# Reading a minibinder interface, one swap at a time

The target is a DUF4123 domain-containing protein from Microbacterium, possibly one domain of it: MSDQIDADPFWSVVHRRHPDLDIVLLPPDQTTPADSGQDRDAPEPFAHEHLSVVDDTWARLVGHGMPSSVARWIPGPTSDSVCHSVTLTLGDADEAIALAHLRSAADVLTSQGWRVFLPPTGMPRVMADRPSTLGDEQLLFGYAAKNRNLFLRLNSTGLPVGSQTAYELIEAA

The starting design is an 80-residue minibinder: SNITMEDVLEFGADLFAIILKESGFNKKRIKVGHIGLTTAKALQRILEDYQKGWITKKELEQRVKEVMREVVEEVMKVNQ

A model of the two together, with the target as the first chain:
Amino acid sequence: MSDQIDADPFWSVVHRRHPDLDIVLLPPDQTTPADSGQDRDAPEPFAHEHLSVVDDTWARLVGHGMPSSVARWIPGPTSDSVCHSVTLTLGDADEAIALAHLRSAADVLTSQGWRVFLPPTGMPRVMADRPSTLGDEQLLFGYAAKNRNLFLRLNSTGLPVGSQTAYELIEAA
Amino acid sequence: SNITMEDVLEFGADLFAIILKESGFNKKRIKVGHIGLTTAKALQRILEDYQKGWITKKELEQRVKEVMREVVEEVMKVNQ
């Protein structure tokens, strides 16, 4: 068993639980079209623009409050891509007001081209996706009553940054 | 919640093996790309959503299965 497999956070578990599977980890792909010094700069402008989209979406769905913001890079739909994921959270949210926002969200999101899904069980929430240039944008809007948190998470379209840059951004996340 | 990251990784690993076999993979050697970290991060995010109460346990299991289907598809491509 190679040391690279043992260091891998997923393939090491597969190997340990299924030792009959002979897993060979290939070297990272070095032929990405965007893998250059410019990849570092391209993620920052994209993230900045995506934050504007997230803020606009909050304005349409909620339109008040100063939510806190957490952003991270997550895996994109291909091995050479990432998505920018932003969660806005408004603490101390009044339950009745938050639920009213959730009830109206489906029409608002549909008017903006989102395909909306309303889970029948669990925490009050609205889920949505819409097609984009690389994969689907994804949205989760919900109210966590235990914390009194009204939150919006928006995942961007995929950004092709190259396999090495994607790996580095995800590792740092 | 009582579900740990190790529990999710083990569940995912078991699903990977099952789905790979169901997909007709019959080679002893399995070439994999450099997607182990991204897979683990995707599973970690699913667990985080469950721990926050944003998704149910059934939704966690369904999403882990979906991630493993994507991983198997990529592995099948690499080994063709």
């Amino acid at each position: 068993m190679s040391d690279q497999i043992d260091a891998d956070p997923f393939w090491s578990v597969v190997h340990r639980r299924h030792p009959d599977l002979d897993i060979v980890l290939l070297p990272p792909d070095q032929t990405t079209p965007a893998d250059s010094g410019q990849d570092r700069d391209a993620p920052e402008p994209f993230a900045h623009e995506h934050l504007s989209v997230v803020d606009d979406t909050w304005a349409r769905l909620v339109g008040h409050g100063m939510p806190s913001s957490v952003a991270r890079w997550i895996p994109g739909p291909t091995s050479d891509s990432v998505c920018h994921s932003v969660t806005l959270t408004l603490g101390d949210a009044d339950e009745a007001i938050a639920l009213a926002h959730l009830r109206s969200a489906a029409d608002v999101l549909t008017s903006q081209g989102w395909r909306v899904f309303l889970p029948p069980t669990g925490m009050p929430r609205v889920m949505a996706d819409r097609p984009s240039t690389l994969g689907d944008e994804q949205l989760l809007f919900g109210y966590a009553a235990k914390n009194r948190n009204l939150f919006l998470r928006l995942n961007s379209t995929g950004l092709p940054v190259g396999s090495q840059t994607a790996y580095e951004l995800i590792e740092a996340a | 919640s009582n579900i740990t990251m190790e529990d999710v990784l083990e569940f995912g690993a078991d699903l990977f093996a099952i789905i790979l076999k169901e997909s007709g993979f019959n080679k002893k050697r399995i070439k994999v790309g450099h997607i182990g970290l991204t897979t683990a991060k995707a599973l970690q995010r699913i667990l985080e959503d469950y721990q926050k109460g944003w998704i149910t346990k059934k939704e966690l299991e369904q999403r882990v299965k979906e991630v493993m289907r994507e991983v198997v598809e990529e592995v099948m491509k690499v080994n063709q």

The site spans several surfaces. Binder helix 1 lies along a target helix, meeting hydrophobic Trp11, Val13 and Val14 and positively charged Arg16 and Arg17. A short binder strand pairs, backbone to backbone, with target residues 22 to 26. Binder helix 2 runs past target Phe10 and Ile170 toward Arg72, Ile74 and Arg153, and the next loop sets binder Trp54 against a largely hydrophobic patch. Binder helix 3 also reaches target Phe10 and Trp11.

Nothing here was measured: every structure and every effect on binding is a model's prediction. Each step makes one swap in the template, meaning the best design so far, and the swap is kept only if it ranks better.

## 1. F16R

Predicted binding remains comparable after F16R. In binder helix 1, Phe16 rests against target Trp11 and Val14. Arginine keeps Trp11 and trades Val14 for target Phe10, plausibly because its long stem and flat tip can lie against aromatic rings. Elsewhere, binder Lys21 gains contacts with target Asp20 and Leu21, while binder Val71 loses target Trp11. These shifts may cancel, and Phe16 stays.

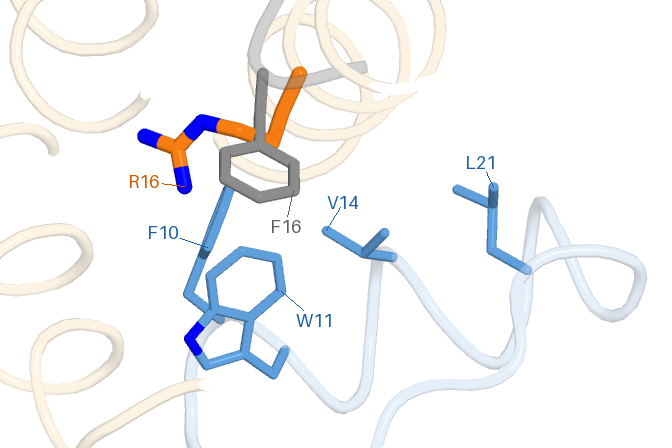
F16R beside target Phe10, Trp11, Val14 and Leu21, with the old side chain gray, the new one orange and target residues blue. In every panel, a dashed line is a polar contact in that particular model; the text counts only contacts that most of the models share.

## 2. F16W

The binder bearing F16W is predicted to engage the target as tightly as the template does. The larger ring retains target Trp11 and Val14 and also reaches Ile23. Since phenylalanine, arginine and tryptophan rank alike, the position seems to accept a range of large side chains. The template is unchanged.

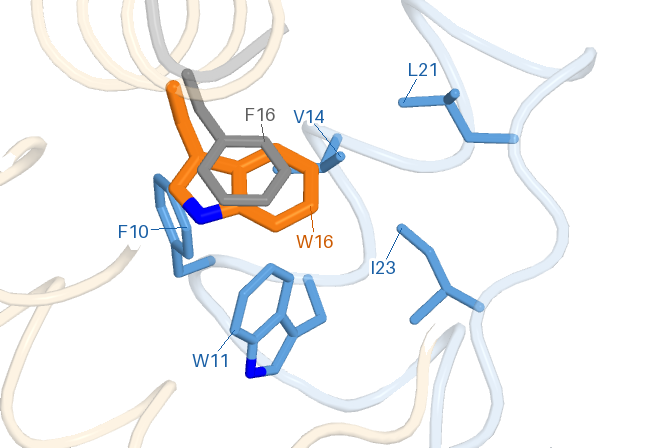
F16W with target Phe10, Trp11, Val14, Leu21 and Ile23.

## 3. V75A

For V75A, the computed call on binding is neutral. Val75 in binder helix 3 touches target Trp11, which alanine no longer reaches. Several other contacts lapse, including that of binder Ile35 with the same ring, but binder Leu9 picks up target Pro9 and Phe10. The interface may compensate by settling differently. Val75 is retained.

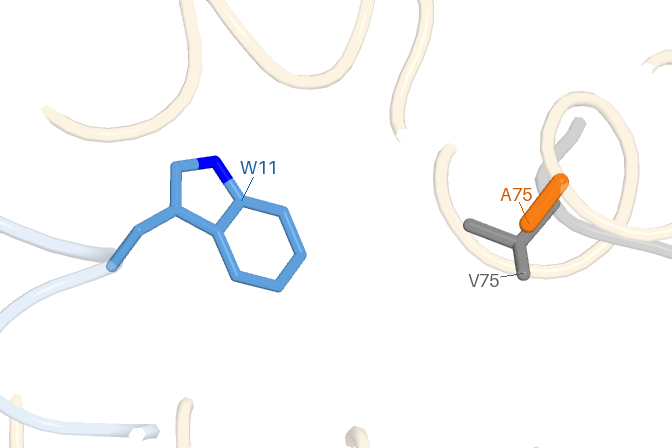
V75A next to target Trp11.

## 4. T56R

T56R is expected to leave binding as is. Thr56, in the binder loop before helix 3, only grazes target Gly122 and Arg125. Arginine brushes Gly122 alone and finds no acidic partner on the target, so little appears to be gained or lost. The swap is set aside.

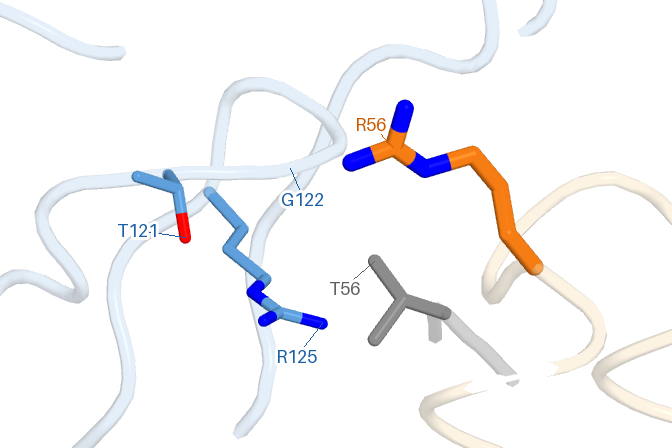
T56R near target Thr121, Gly122 and Arg125.

## 5. E70K

The E70K mutant is classed as affinity-enhancing in the prediction. Neither glutamate nor lysine at this position in binder helix 3 holds a steady contact with the target, so the contacts do not explain the gain. Reversing the charge might alter the binder's own stability or its longer-range electrostatics, but that is conjecture. Lys70 enters the template.

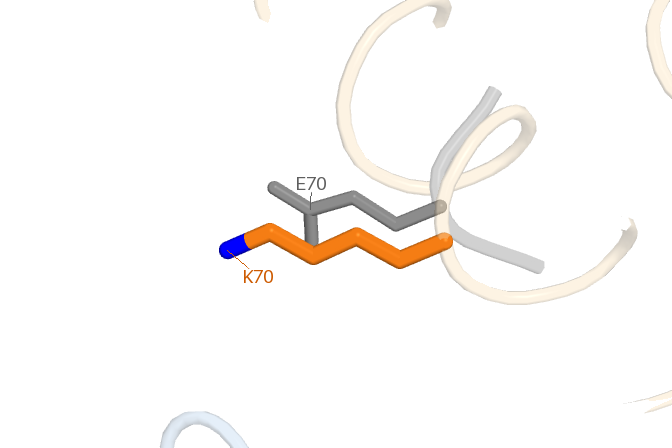
E70K, with no target residue close enough to be drawn.

## 6. E10Q

With E10Q included, the binder is predicted to track the new template closely. Glu10 in binder helix 1 forms salt bridges with target Arg16 and Arg17. Glutamine, similar in shape but uncharged, gives these up while still lying against Arg17 and hydrogen-bonding to it. That bond may be an adequate substitute, since salt bridges often contribute little where water competes for the charges. Glu10 stays.

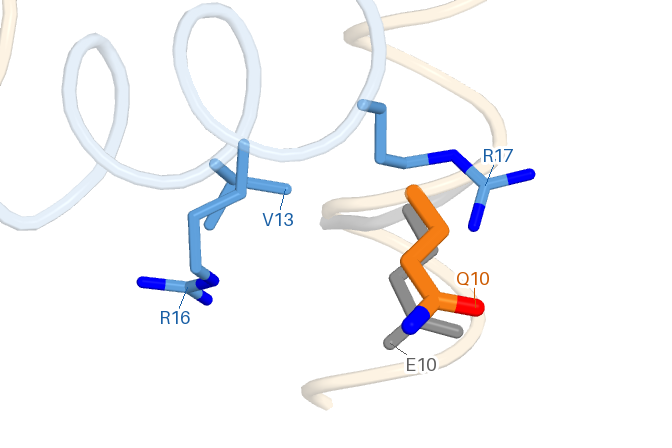
E10Q with target Val13, Arg16 and Arg17.

## 7. L43E

After L43E, modelled binding stays about level with the template. Leu43 in binder helix 2 sits against target Phe10, whereas glutamate only skims the ring. A charge in place of a deeply buried leucine would usually be costly, so this contact is probably a secondary one. The template keeps leucine.

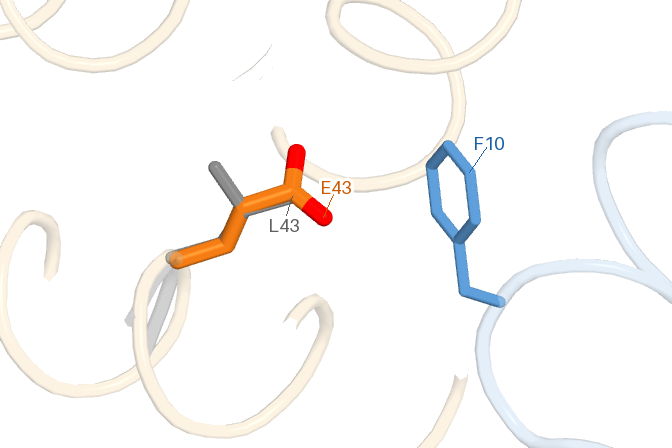
L43E beside target Phe10.

## 8. K31R

The binder carrying K31R is expected to hold the target as tightly as the template does. Lys31 on the binder strand leans on target Leu26, and arginine does the same. Both offer a hydrocarbon stem with a positive tip, which likely makes them interchangeable here. Lys31 remains.

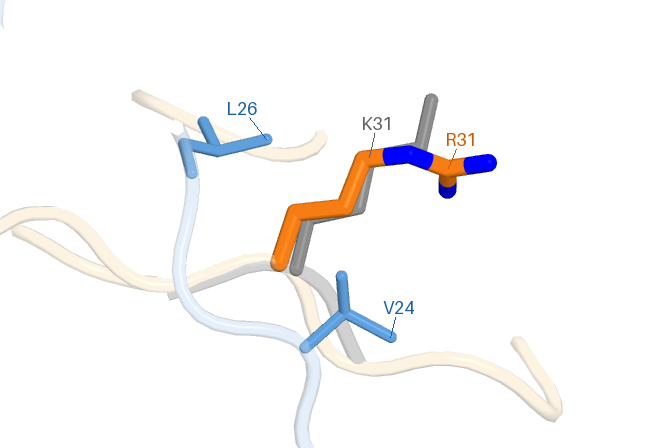
K31R alongside target Val24 and Leu26.

## 9. R45Y

The predicted effect of R45Y on binding is favorable. In the template, Arg45 of binder helix 2 touches target Ile74 and Arg153 and hydrogen-bonds to target Ser85, but its positive charge sits close to those of target Arg72 and Arg153. Tyrosine gives up the hydrogen bond and lies against target Arg72, Ile74 and Pro75.

A reasonable inference is that the swap relieves repulsion while supplying a neutral surface suited to isoleucine, proline and an arginine stem. Tyr45 joins Lys70 in the template.

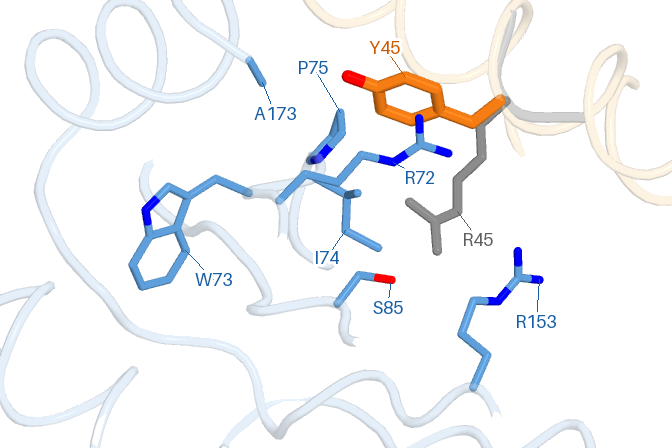
R45Y among target Arg72, Ile74, Pro75, Ser85 and Arg153.

## 10. G36Y

G36Y is expected to make no real difference to binding. Gly36, early in binder helix 2, makes only glancing contact with target residues 8 to 11. Tyrosine reaches target Trp11 and Leu25 and hydrogen-bonds to target Gln4 and the Leu26 backbone. Among other shifts, however, binder His34 loses its own contacts with Leu25 and that backbone. The new ring may largely be taking over a neighbor's job, and Gly36 stays.

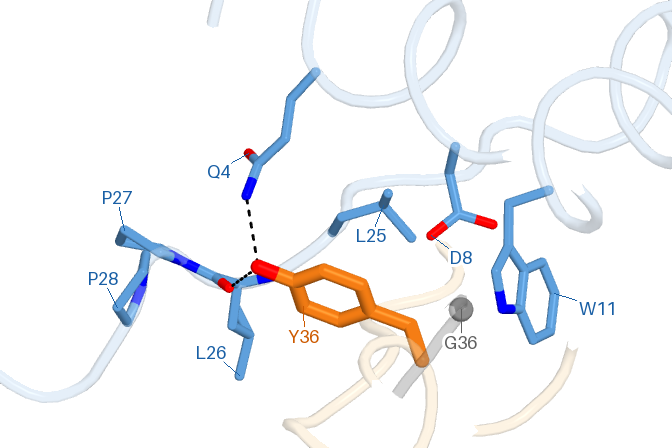
G36Y with target Gln4, Asp8, Trp11, Leu25 and Leu26.

## 11. T38F

The prediction classes the T38F mutant as affinity-neutral. Thr38 in binder helix 2 touches target Ile170. Phenylalanine keeps that contact and spreads across target Pro75, Ser79, Ala166 and Tyr167. An aromatic ring looks well matched to this mostly nonpolar surface, and the contacts leave the lack of benefit unexplained. The swap is not carried forward.

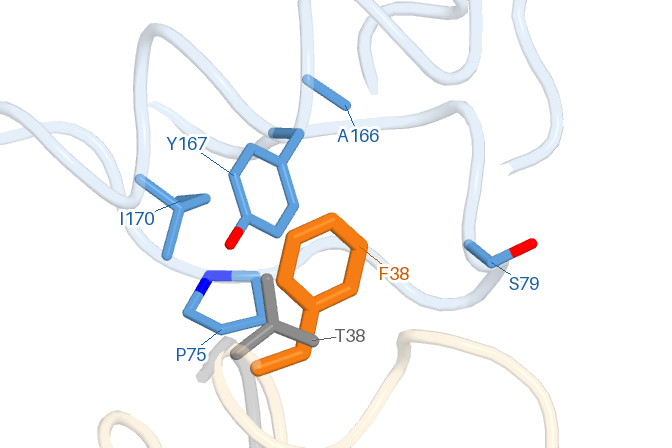
T38F amid target Pro75, Ser79, Ala166, Tyr167 and Ile170.

## 12. L9P

With L9P in place, predicted binding follows the template closely. Both side chains touch target Val13 from binder helix 1, although with proline the salt bridge between binder Glu6 and target Arg16 disappears. Proline lacks the backbone hydrogen-bond donor that a helix uses, so it may disturb the preceding turn without upsetting the wider interface. Leu9 is kept.

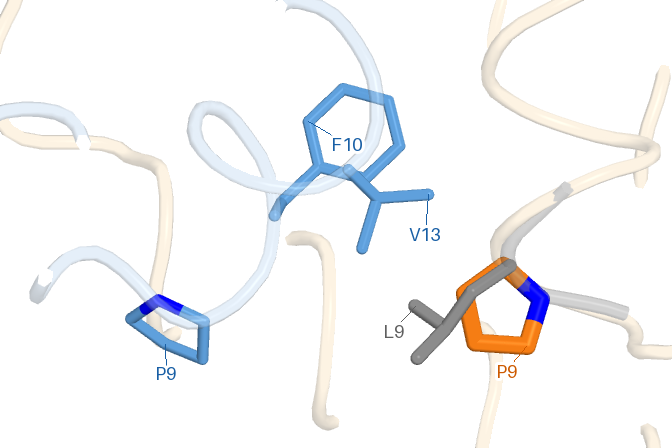
L9P near target Pro9, Phe10 and Val13.

## 13. Y45I

Computed binding after Y45I remains comparable to the template's. Isoleucine in binder helix 2 preserves tyrosine's contacts with target Arg72 and Ile74. It loses target Pro75, which binder Thr38 now touches.

This sharpens the reading of step 9. An aromatic ring appears unnecessary, and what tyrosine and isoleucine share is the ability to pack here without a positive charge. Tyr45 stays.

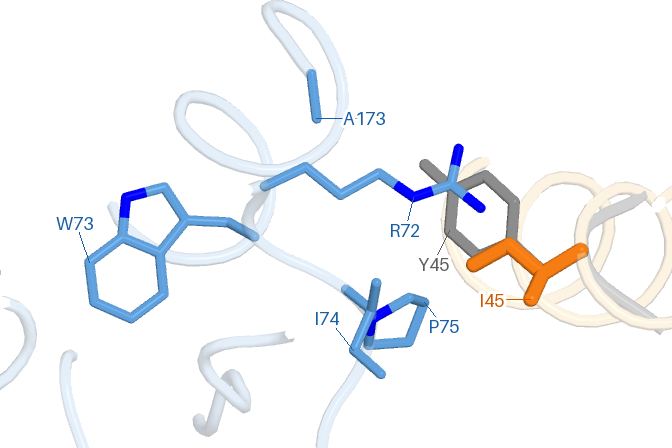
Y45I with target Arg72, Trp73, Ile74 and Pro75.

## 14. E74Q

In the model, the binder bearing E74Q engages the target as tightly as the template does. Glu74 in binder helix 3 lies at the fringe of the site, just brushing target Thr78 and Ser79, and glutamine brushes only Ser79. Set beside step 5, this suggests that removing a negative charge from this helix is not a general route to improvement. Glu74 remains.

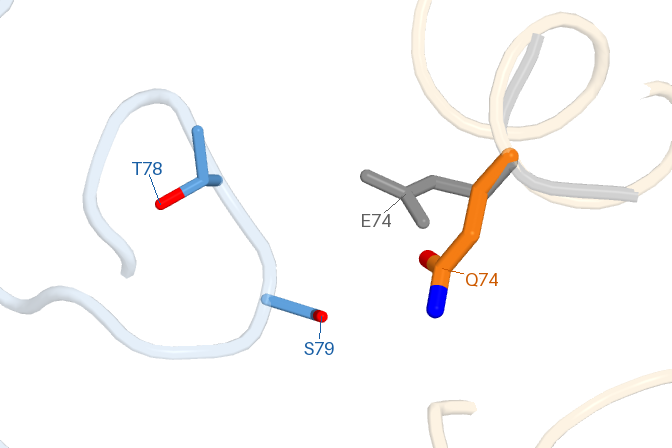
E74Q near target Thr78 and Ser79.

## 15. H34N

For H34N, the predicted verdict on binding is neutral. His34, in the loop after the binder strand, rests on target Leu25 and Pro28 and hydrogen-bonds to the target Leu26 backbone. The smaller asparagine drops these contacts and meets target Tyr167 instead. The loop may have more than one workable arrangement, and the template keeps His34.

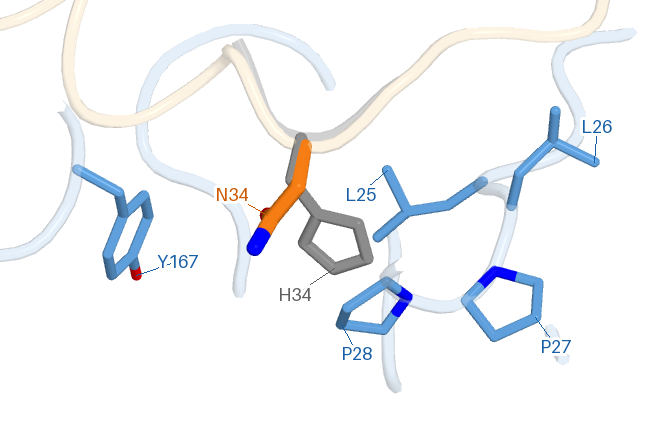
H34N with target Leu25, Leu26, Pro28 and Tyr167.

## The resulting design

The best design in the series carries E70K+R45Y and is predicted to bind far better than the start, with a confidently modelled interface.

Its sequence is: SNITMEDVLEFGADLFAIILKESGFNKKRIKVGHIGLTTAKALQYILEDYQKGWITKKELEQRVKEVMRKVVEEVMKVNQ

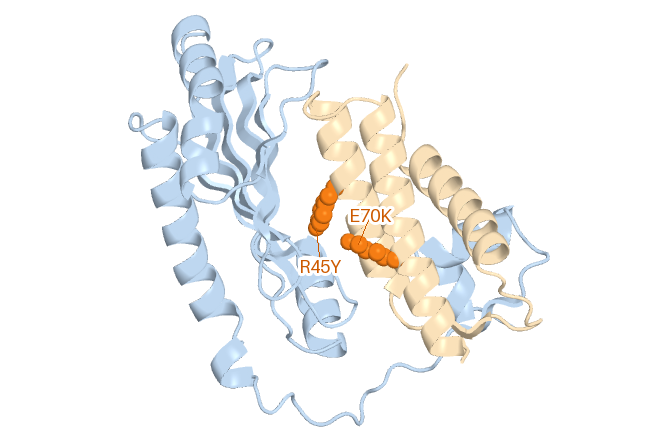
The whole final complex, with the target pale blue, the binder pale orange and the E70K+R45Y side chains as orange spheres.

## What this target wants from a binder

The predictions favor a design that surrounds target Phe10 and Trp11 with mostly nonpolar side chains, including binder Phe16, Val32, Ile35 and Met68. Binder Ile30 and Val32 pair with the target strand, and binder Trp54 covers target Met123, Leu140 and Phe151. Acidic binder residues 6, 10, 14, 48, 49 and 59 meet the target's arginines. Most of these positions were never varied, so their importance is inferred from the modelled structure.

The clearest predicted preferences are for an uncharged packing residue, tyrosine or isoleucine, at binder position 45, and for lysine over glutamate at position 70, where the reason is unknown. Added bulk at binder positions 16, 36 and 38 brings new contacts but no predicted gain. The predictions thus favor keeping the nonpolar contacts and strand pairing while avoiding a positive charge at binder position 45, beside target Arg72 and Arg153.